Researcher: How does a nanobody grip a site where glycine-rich loop backbone, polar side chains and positive charges lie among small hydrophobic patches? The target is a CBS domain-containing protein from Rhodospirillales.

Target sequence: MSIGEIIRTKGNEVLTSLPETSVVDIARMMTDRRVGLVVVVSQGGRILGVISERDIVRAVAINQDHIADLKVEDLYTRDVQTCLPTDDARDIMRVMHEGRFRHMPVVMHGNLKGLVSVGDILEYLKEQSELHSDSEVWEELNFL

Starting nanobody: EVQLVESGGGLVQAGGSLRLSCVASGITIEDDSLAWYRQPPGNERDWVATINGVVTIYADSVKGRFTVSRDNAKNTLYLQMNSLEPEDTATYYCWDEDNDIWGQGTLVTVSS

This is the structural model for those sequences.
């Protein structure tokens, strides 16, 4: 069971931003699109990191009247774990659980392929289990 | 043997639309970072748009008017240009960043 199967099923649309985007504009984008995380990419479309609503809330608390002067590059998280489309979904869910993060960009050869969450994996596993039996669902849950 | 060939340029009136194509041969472009650039007469080559994986990015001057896309089955990159302005007049080039290969360019002229 691969991450690639999951992103094909849920869809691979990911909201992205350049580092030079203003913090005000990214906050507006998050509100308009109803998302809490945006992937930061280079002009060549390569992942640089992520920016979250929590990053923006923190920035407002620290910078107050100067928030309008900040850009994504001032705030985003650079050290983001990524996964491959061929990675096993259970392994990735374990990685996210142990690392206490809920989203992981899917990248292959520097190309962003999608974004997967713990919820996406759980939903996919439940749907696959419903095709087999309730007892199989309980077996899968205990393994995790 | 590896080449990118642009087509679809021409003369169009302001407010009109054009669709540019960039056909790759000798390489598969599906996993590459691909871009459109343009060179207005007498000026330097400017970045227009990038497509890489699920990412599409546009220069501010073309946002909302231009759309970059890719057809992997045809090994072809596209640029749909709507609401064209005289300032969009340029030679348009496609670029495969991963292989560092440019096309020969296709001229777009937007008359007022």
């Amino acid at each position: 069971m691969s991450i690639g199967e999951i992103i094909r099923t849920k869809g691979n649309e990911v909201l992205t931003s350049l580092p030079e985007t203003s913090v005000v504009d990214i906050a507006r984008m998050m509100t308009d699109r109803r998302v809490g995380l945006v992937v930061v990419v280079s002009q060549g479309g390569r992942i640089l990191g992520v920016i979250s609503e929590r990053d923006i809330v923190r920035a407002v608390a620290i910078n107050q009247d100067h928030i309008a002067d900040l850009k994504v590059e001032d705030l985003y998280t650079r050290d983001v774990q990524t996964c491959l489309p061929t990675d096993d979904a259970r392994d990735i869910m374990r990685v996210m659980h142990e690392g206490r993060f809920r989203h992981m960009p899917v990248v292959m050869h520097g190309n962003l392929k999608g974004l997967v969450s713990v919820g996406d994996i759980l939903e996919y596993l439940k749907e696959q289990s419903e095709l087999h039996s309730d007892s199989e669902v309980w077996e899968e849950l205990n393994f995790l | 043997e590896v080449q990118l060939v642009e087509s679809g340029g021409g003369l169009v009136q302001a407010g009109g639309s054009l669709r540019l194509s960039c056909v790759a041969s000798g390489i598969t472009i599906e996993d590459d970072s691909l871009a459109w650039y343009r060179q207005p007469p007498g000026n330097e080559r400017d970045w227009v748009a990038t497509i890489n994986g699920v990412v599409t990015i546009y220069a501010d001057s073309v946002k909302g008017r231009f759309t970059v896309s890719r057809d992997n089955a045809k090994n072809t990159l596209y640029l749909q240009m709507n609401s064209l302005e005289p300032e969009d007049t340029a030679t348009y080039y496609c670029w495969d960043e991963d292989n560092d290969i440019w096309g020969q360019g296709t001229l777009v002229t937007v008359s007022s």

Modeller: All structures and binding effects here come from computation, not measurement. Numbering runs sequentially along each chain, without an antibody scheme.

The nanobody's CDR2 lies across the target's Gln43–Gly45 loop and the strand residues Val41, Leu112 and Lys113. Asp31 in CDR1 forms a salt bridge with target Lys113, while Glu97 and Asp98 in CDR3 pair with target Arg46. Each mutant is built on the best design so far and compared with it.

Researcher: Will the target be bound less tightly after S33G and V54G?

Modeller: Yes, far less tightly, by prediction. Ser33 in CDR1 hydrogen-bonds to the backbone of target Gly44, and Val54 in CDR2 rests against target Asn12, Val14, Leu112 and Lys113. Glycines remove both side chains, and no reliable binding mode emerges. Either loss could be responsible.

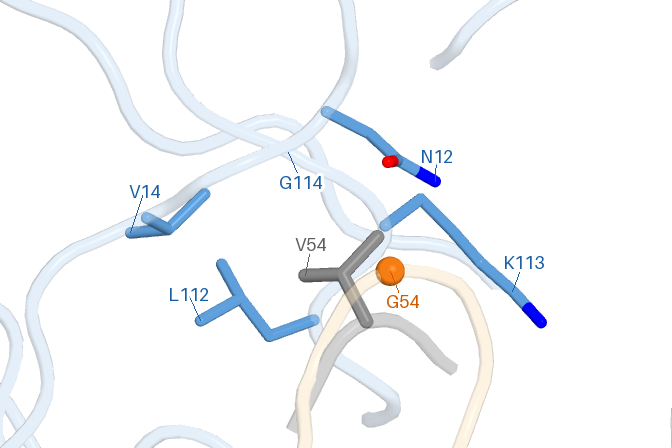
V54G beside target Asn12, Val14, Leu112 and Lys113, with the old side chain gray, the new residue orange and the target blue. The close-ups each come from a single predicted structure, whose polar contacts are dashed; the discussion ignores those that don't recur across predictions.

Researcher: Rate N52H with T56D as positive, negative or null for affinity.

Modeller: Strongly negative in the prediction. In CDR2, Asn52 hydrogen-bonds to the backbone of target Gly44 and Gly45, while Thr56 only grazes target Thr16. The mutant has no dependable placement, so I cannot separate the bulkier ring from the added charge.

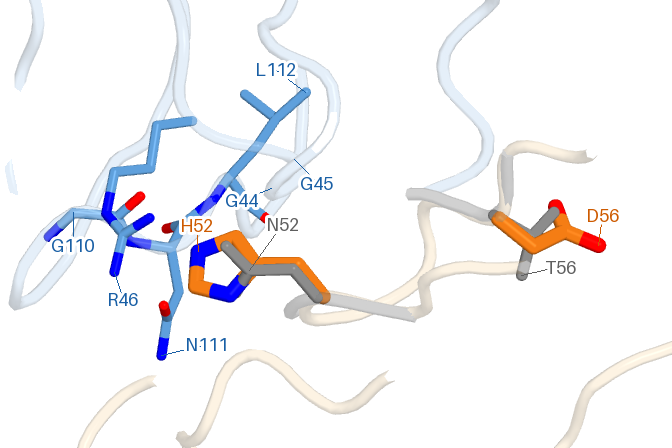
N52H and T56D overlaid on the earlier pose, near target Gly44, Gly45, Arg46 and Asn111.

Researcher: True or false: D31G with T56P would favor binding.

Modeller: False; the pair is predicted to disfavor it heavily, leaving the complex uncertain. Glycine cannot make Asp31's salt bridge to target Lys113, and proline may distort CDR2 at position 56. Either could matter.

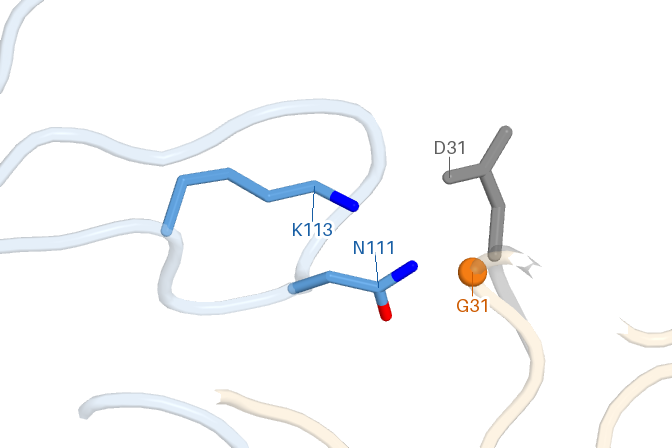
D31G overlaid on the earlier pose, beside target Asn111 and Lys113.

Researcher: Does T50S reduce binding?

Modeller: Yes, it reduces predicted binding. Thr50 in CDR2 hydrogen-bonds to the backbone of target Gln43 and nestles against Gln43 and Gly44. Serine keeps the bond but loses the packing against Gln43, and binder Val54 loses touch with target Val14. Threonine's methyl group apparently helps seat the loop.

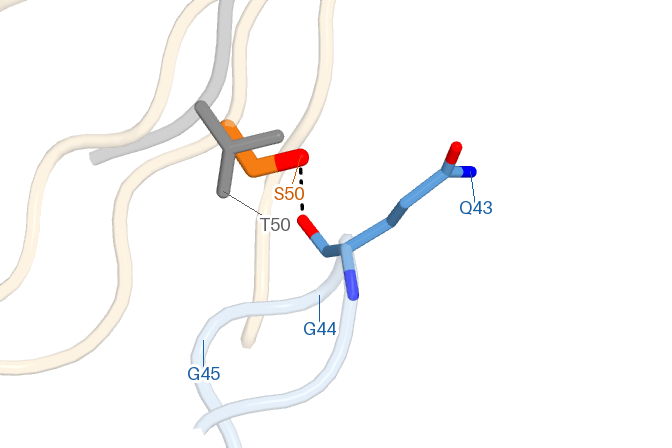
T50S beside target Gln43, Gly44 and Gly45.

Researcher: What happens to binding if we go with I57L?

Modeller: It is predicted to improve, making this the best design so far. Both side chains at this CDR2 position touch target Leu18, Val41 and Gln43, so the contacts do not explain the gain. Leucine branches farther from the backbone and may fit this largely hydrophobic patch more comfortably.

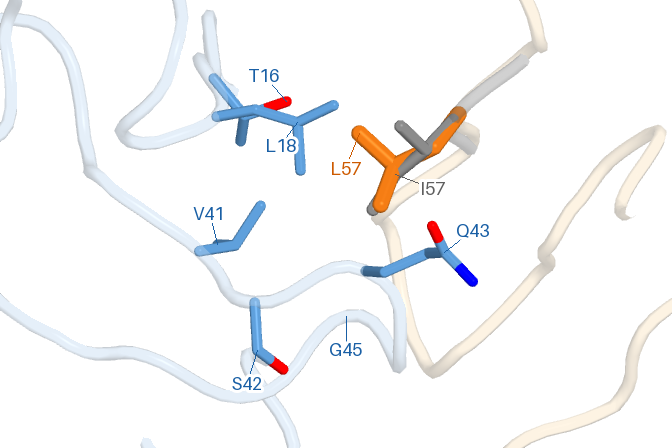
I57L beside target Leu18, Val41 and Gln43.

Researcher: Will the target be held less tightly after S33L?

Modeller: Yes, much less tightly in the model, which finds no convincing complex. Leucine lacks the hydroxyl that Ser33 offers to the backbone of target Gly44, and its bulk may crowd that loop.

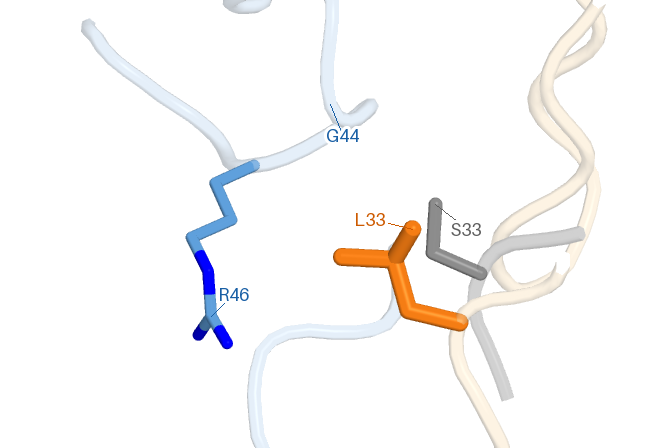
S33L beside target Gly44 and Arg46.

Researcher: Is G53S positive, negative or null for affinity?

Modeller: Very negative, as computed. Gly53 in CDR2 merely brushes target Leu112, yet serine leaves the binding mode unresolved. The turn may need a backbone conformation that glycine adopts easily, or there may be no room for a side chain.

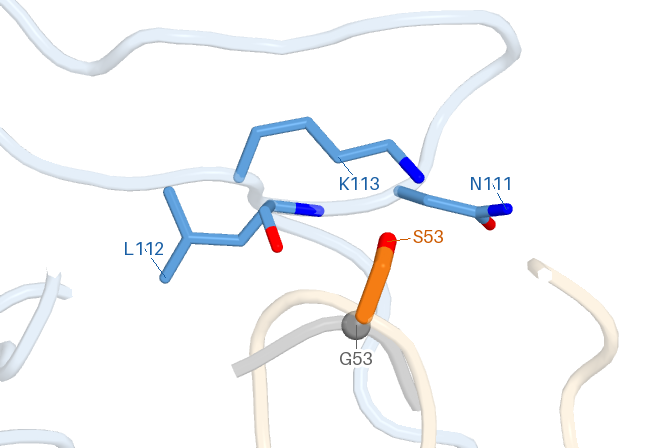
G53S overlaid on the earlier pose, near target Asn111, Leu112 and Lys113.

Researcher: True or false: T28D with N52L would favor binding.

Modeller: True, by prediction, and both mutations carry forward. Position 28 in CDR1 makes no lasting target contact before or after. Leu52 gives up asparagine's hydrogen bonds to target Gly44 and Gly45, and lies against Gly45 and Arg46. Backbone hydrogen bonds from binder Asp31 to target Asn111 and binder Val54 to target Leu112 also disappear. Burying leucine against the loop may outweigh those losses, though Asp28 could contribute too.

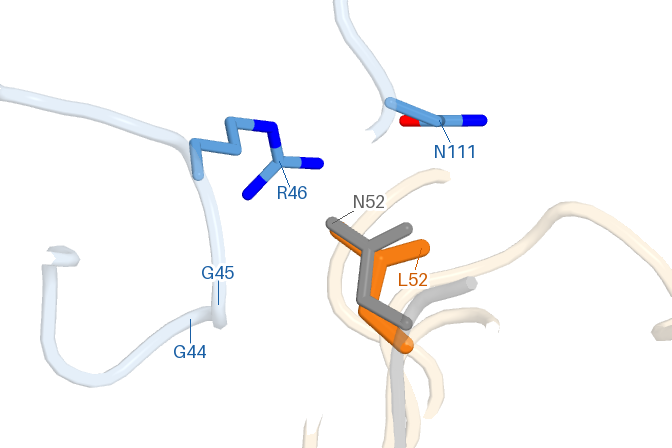
N52L beside target Gly44, Gly45, Arg46 and Asn111.

Researcher: Does V54I reduce binding?

Modeller: No, it increases modelled binding and joins the best design so far. Isoleucine meets target Asn12, Leu112 and Lys113, just as valine does in the preceding design. With no new partner to explain the gain, I infer that the extra carbon fills the same space better.

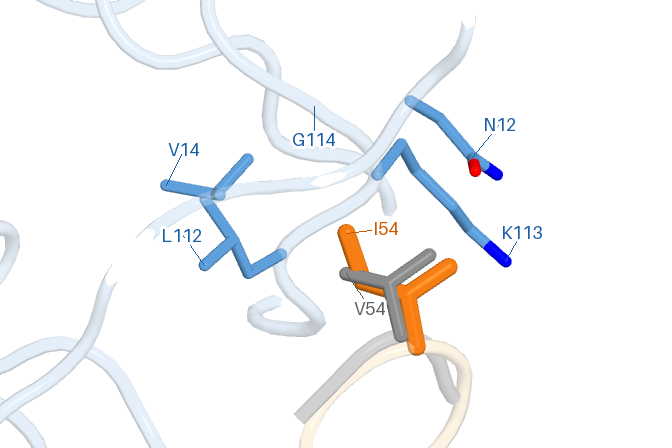
V54I beside target Asn12, Leu112 and Lys113.

Researcher: What happens to binding with L52T?

Modeller: It is expected to get weaker. In the best design so far, Leu52 touches target Gly45, Arg46 and Asn111. Threonine restores a hydrogen bond to the Gly44 backbone but no longer reaches Asn111. Elsewhere, binder Val55 gains contact with target Val41, while framework Trp47 loses target Leu18. Leucine's nonpolar reach seems worth more here than that bond.

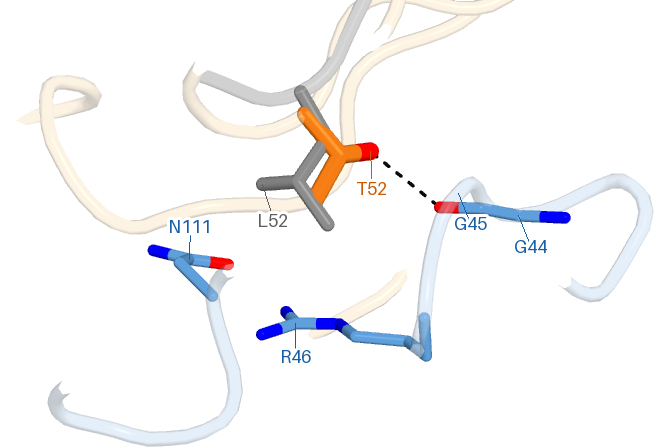
L52T beside target Gly44, Gly45, Arg46 and Asn111.

Researcher: Will the target be bound less tightly after T50Y?

Modeller: Yes, the predicted drop is large, and no trustworthy arrangement remains. Thr50 sits close against target Gln43 and Gly44. Tyrosine also has a hydroxyl, but its ring probably crowds the loop and holds that group too far out to reach the Gln43 backbone.

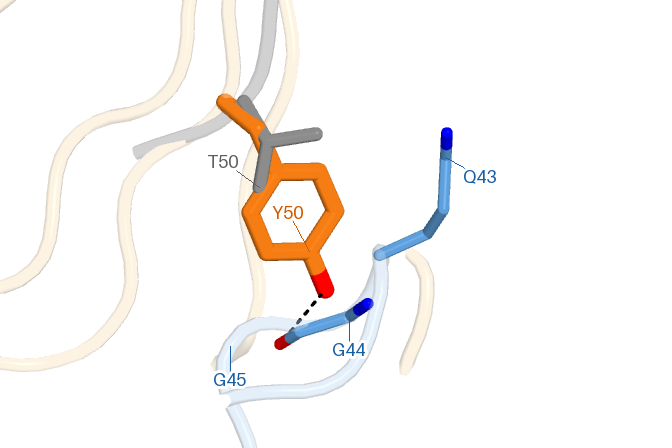
T50Y beside target Gln43, Gly44 and Gly45.

Researcher: How would you rate D98W for affinity: positive, negative or null?

Modeller: Sharply negative, the model suggests. The salt bridge from CDR3 to target Arg46 goes, and tryptophan finds no steady contact in return. The nanobody shifts, and its Val55 leaves target Gly45. The charge pair probably helps anchor the orientation.

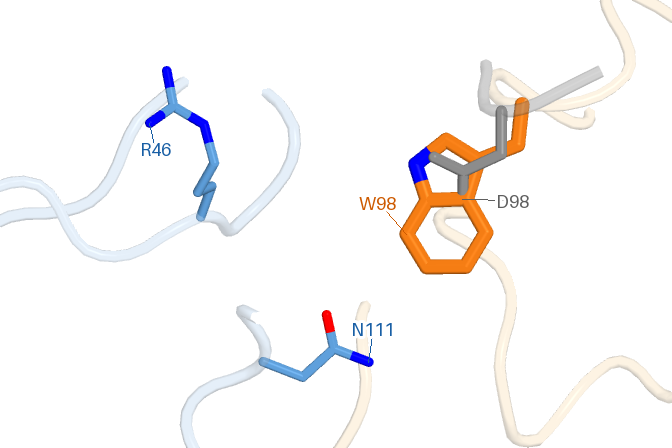
D98W near target Arg46 and Asn111.

Researcher: True or false: L52Q with L57F would favor binding.

Modeller: False; predicted binding is much worse, with no well-defined complex. Glutamine puts a polar amide where Leu52 meets target Gly45, Arg46 and Asn111. Phenylalanine puts a rigid ring where Leu57 meets target Val41 and Gln43. Their effects cannot be told apart.

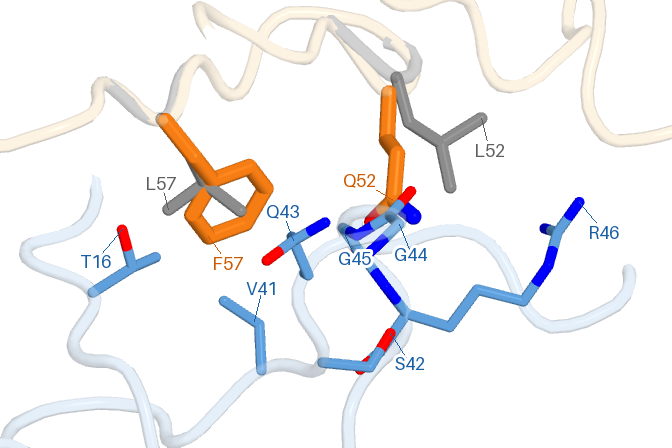
L52Q and L57F overlaid on the earlier pose, near target Val41, Gln43, Gly45 and Arg46.

Researcher: Does I54K reduce binding?

Modeller: Yes, greatly, in the prediction. Lysine gains hydrogen bonds to target Asn12, including its backbone, and still touches Lys113. However, it loses isoleucine's contact with Leu112, and binder Val55 loses target Gly45. The new bonds probably cannot repay the lost hydrophobic packing and a positive charge placed near Lys113.

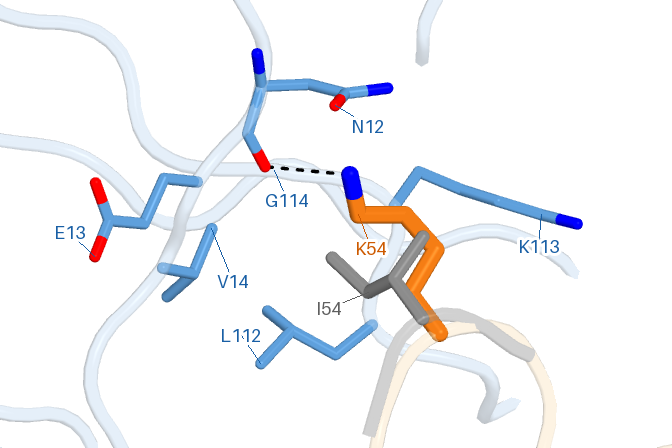
I54K beside target Asn12, Leu112 and Lys113.

Researcher: What happens if we go with D31L and T50N?

Modeller: Computed binding gets much weaker. Leu31 keeps the backbone hydrogen bond to target Asn111, which Asp31 makes again in the best design so far, but removes a negative charge near Lys113. Asn50 still bonds to the backbone of target Gln43 but loses threonine's packing against Gly44. Binder Leu52 picks up Gly44, while binder Trp47 loses target Leu18. These modest changes do not clearly explain so large a fall or single out either mutation.

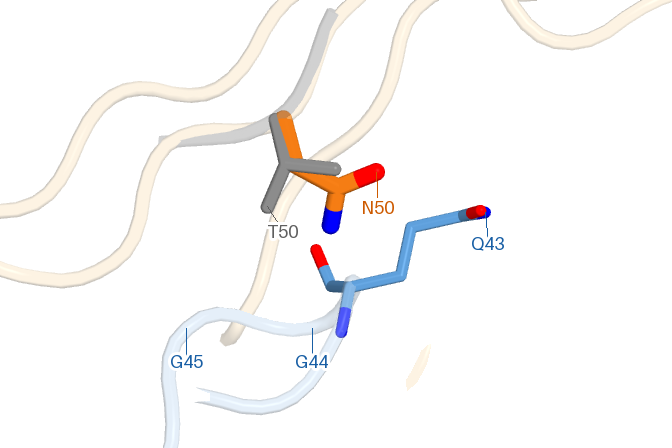
T50N beside target Gln43, Gly44 and Gly45.

Researcher: Will the target be held less tightly after L57M?

Modeller: Yes, far less tightly, as modelled. Methionine keeps target Val41 and reaches Ser17 and Leu18, but gives up leucine's contact with Gln43. A flexible, unbranched chain may fit this patch less snugly despite its reach.

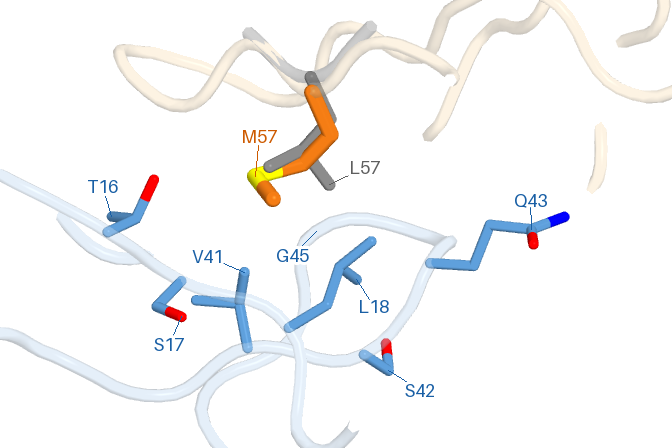
L57M beside target Ser17, Leu18, Val41 and Gln43.

Researcher: Rate L52I with D98T as positive, negative or null.

Modeller: Strongly negative by prediction, with the nanobody's placement left in doubt. Isoleucine moves the branch point at position 52, beside target Gly45 and Arg46, and threonine cannot form Asp98's salt bridge to Arg46. That charge loss echoes D98W, but isoleucine may share the responsibility.

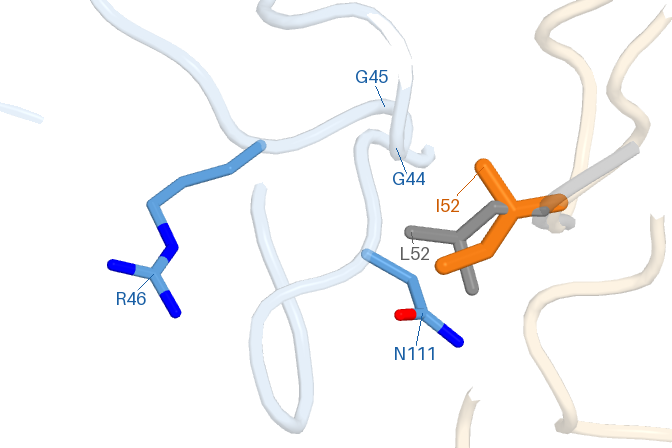
L52I overlaid on the earlier pose, near target Gly45, Arg46 and Asn111.

Researcher: Which design comes out best overall?

Modeller: The one carrying T28D, N52L, V54I and I57L. Its predicted binding is far better than the start's, and its interface is confidently modelled.

Final sequence: EVQLVESGGGLVQAGGSLRLSCVASGIDIEDDSLAWYRQPPGNERDWVATILGIVTLYADSVKGRFTVSRDNAKNTLYLQMNSLEPEDTATYYCWDEDNDIWGQGTLVTVSS

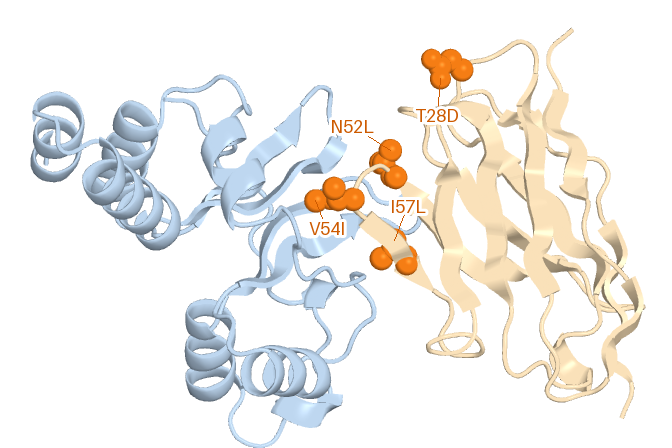
The final complex, with the target pale blue, the binder pale orange and the side chains that differ from the start as orange spheres.

Researcher: What does this target want from a binder?

Modeller: The predictions favor branched hydrophobic side chains in CDR2: Leu52 against target Gly45, Arg46 and Asn111, Ile54 against Asn12, Leu112 and Lys113, and Leu57 against Val41 and Gln43. Binder Val55 and Trp47 add further packing, and framework Tyr37 hydrogen-bonds to target Gln43.

They also favor small hydroxyl side chains, Ser33 and Thr50, bonded to the backbone of the target's Gln43–Gly44 stretch, along with glycine at binder position 53 and Asp98 paired with target Arg46. Asp28 and Asp31 remain, though neither is tested alone.

They disfavor bulk at binder positions 33 and 50, trimming Thr50 to serine, lysine at 54, methionine at 57 and giving up the salt bridge at 98. At 52 and 54, nonpolar fit is predicted to count for more than an added hydrogen bond.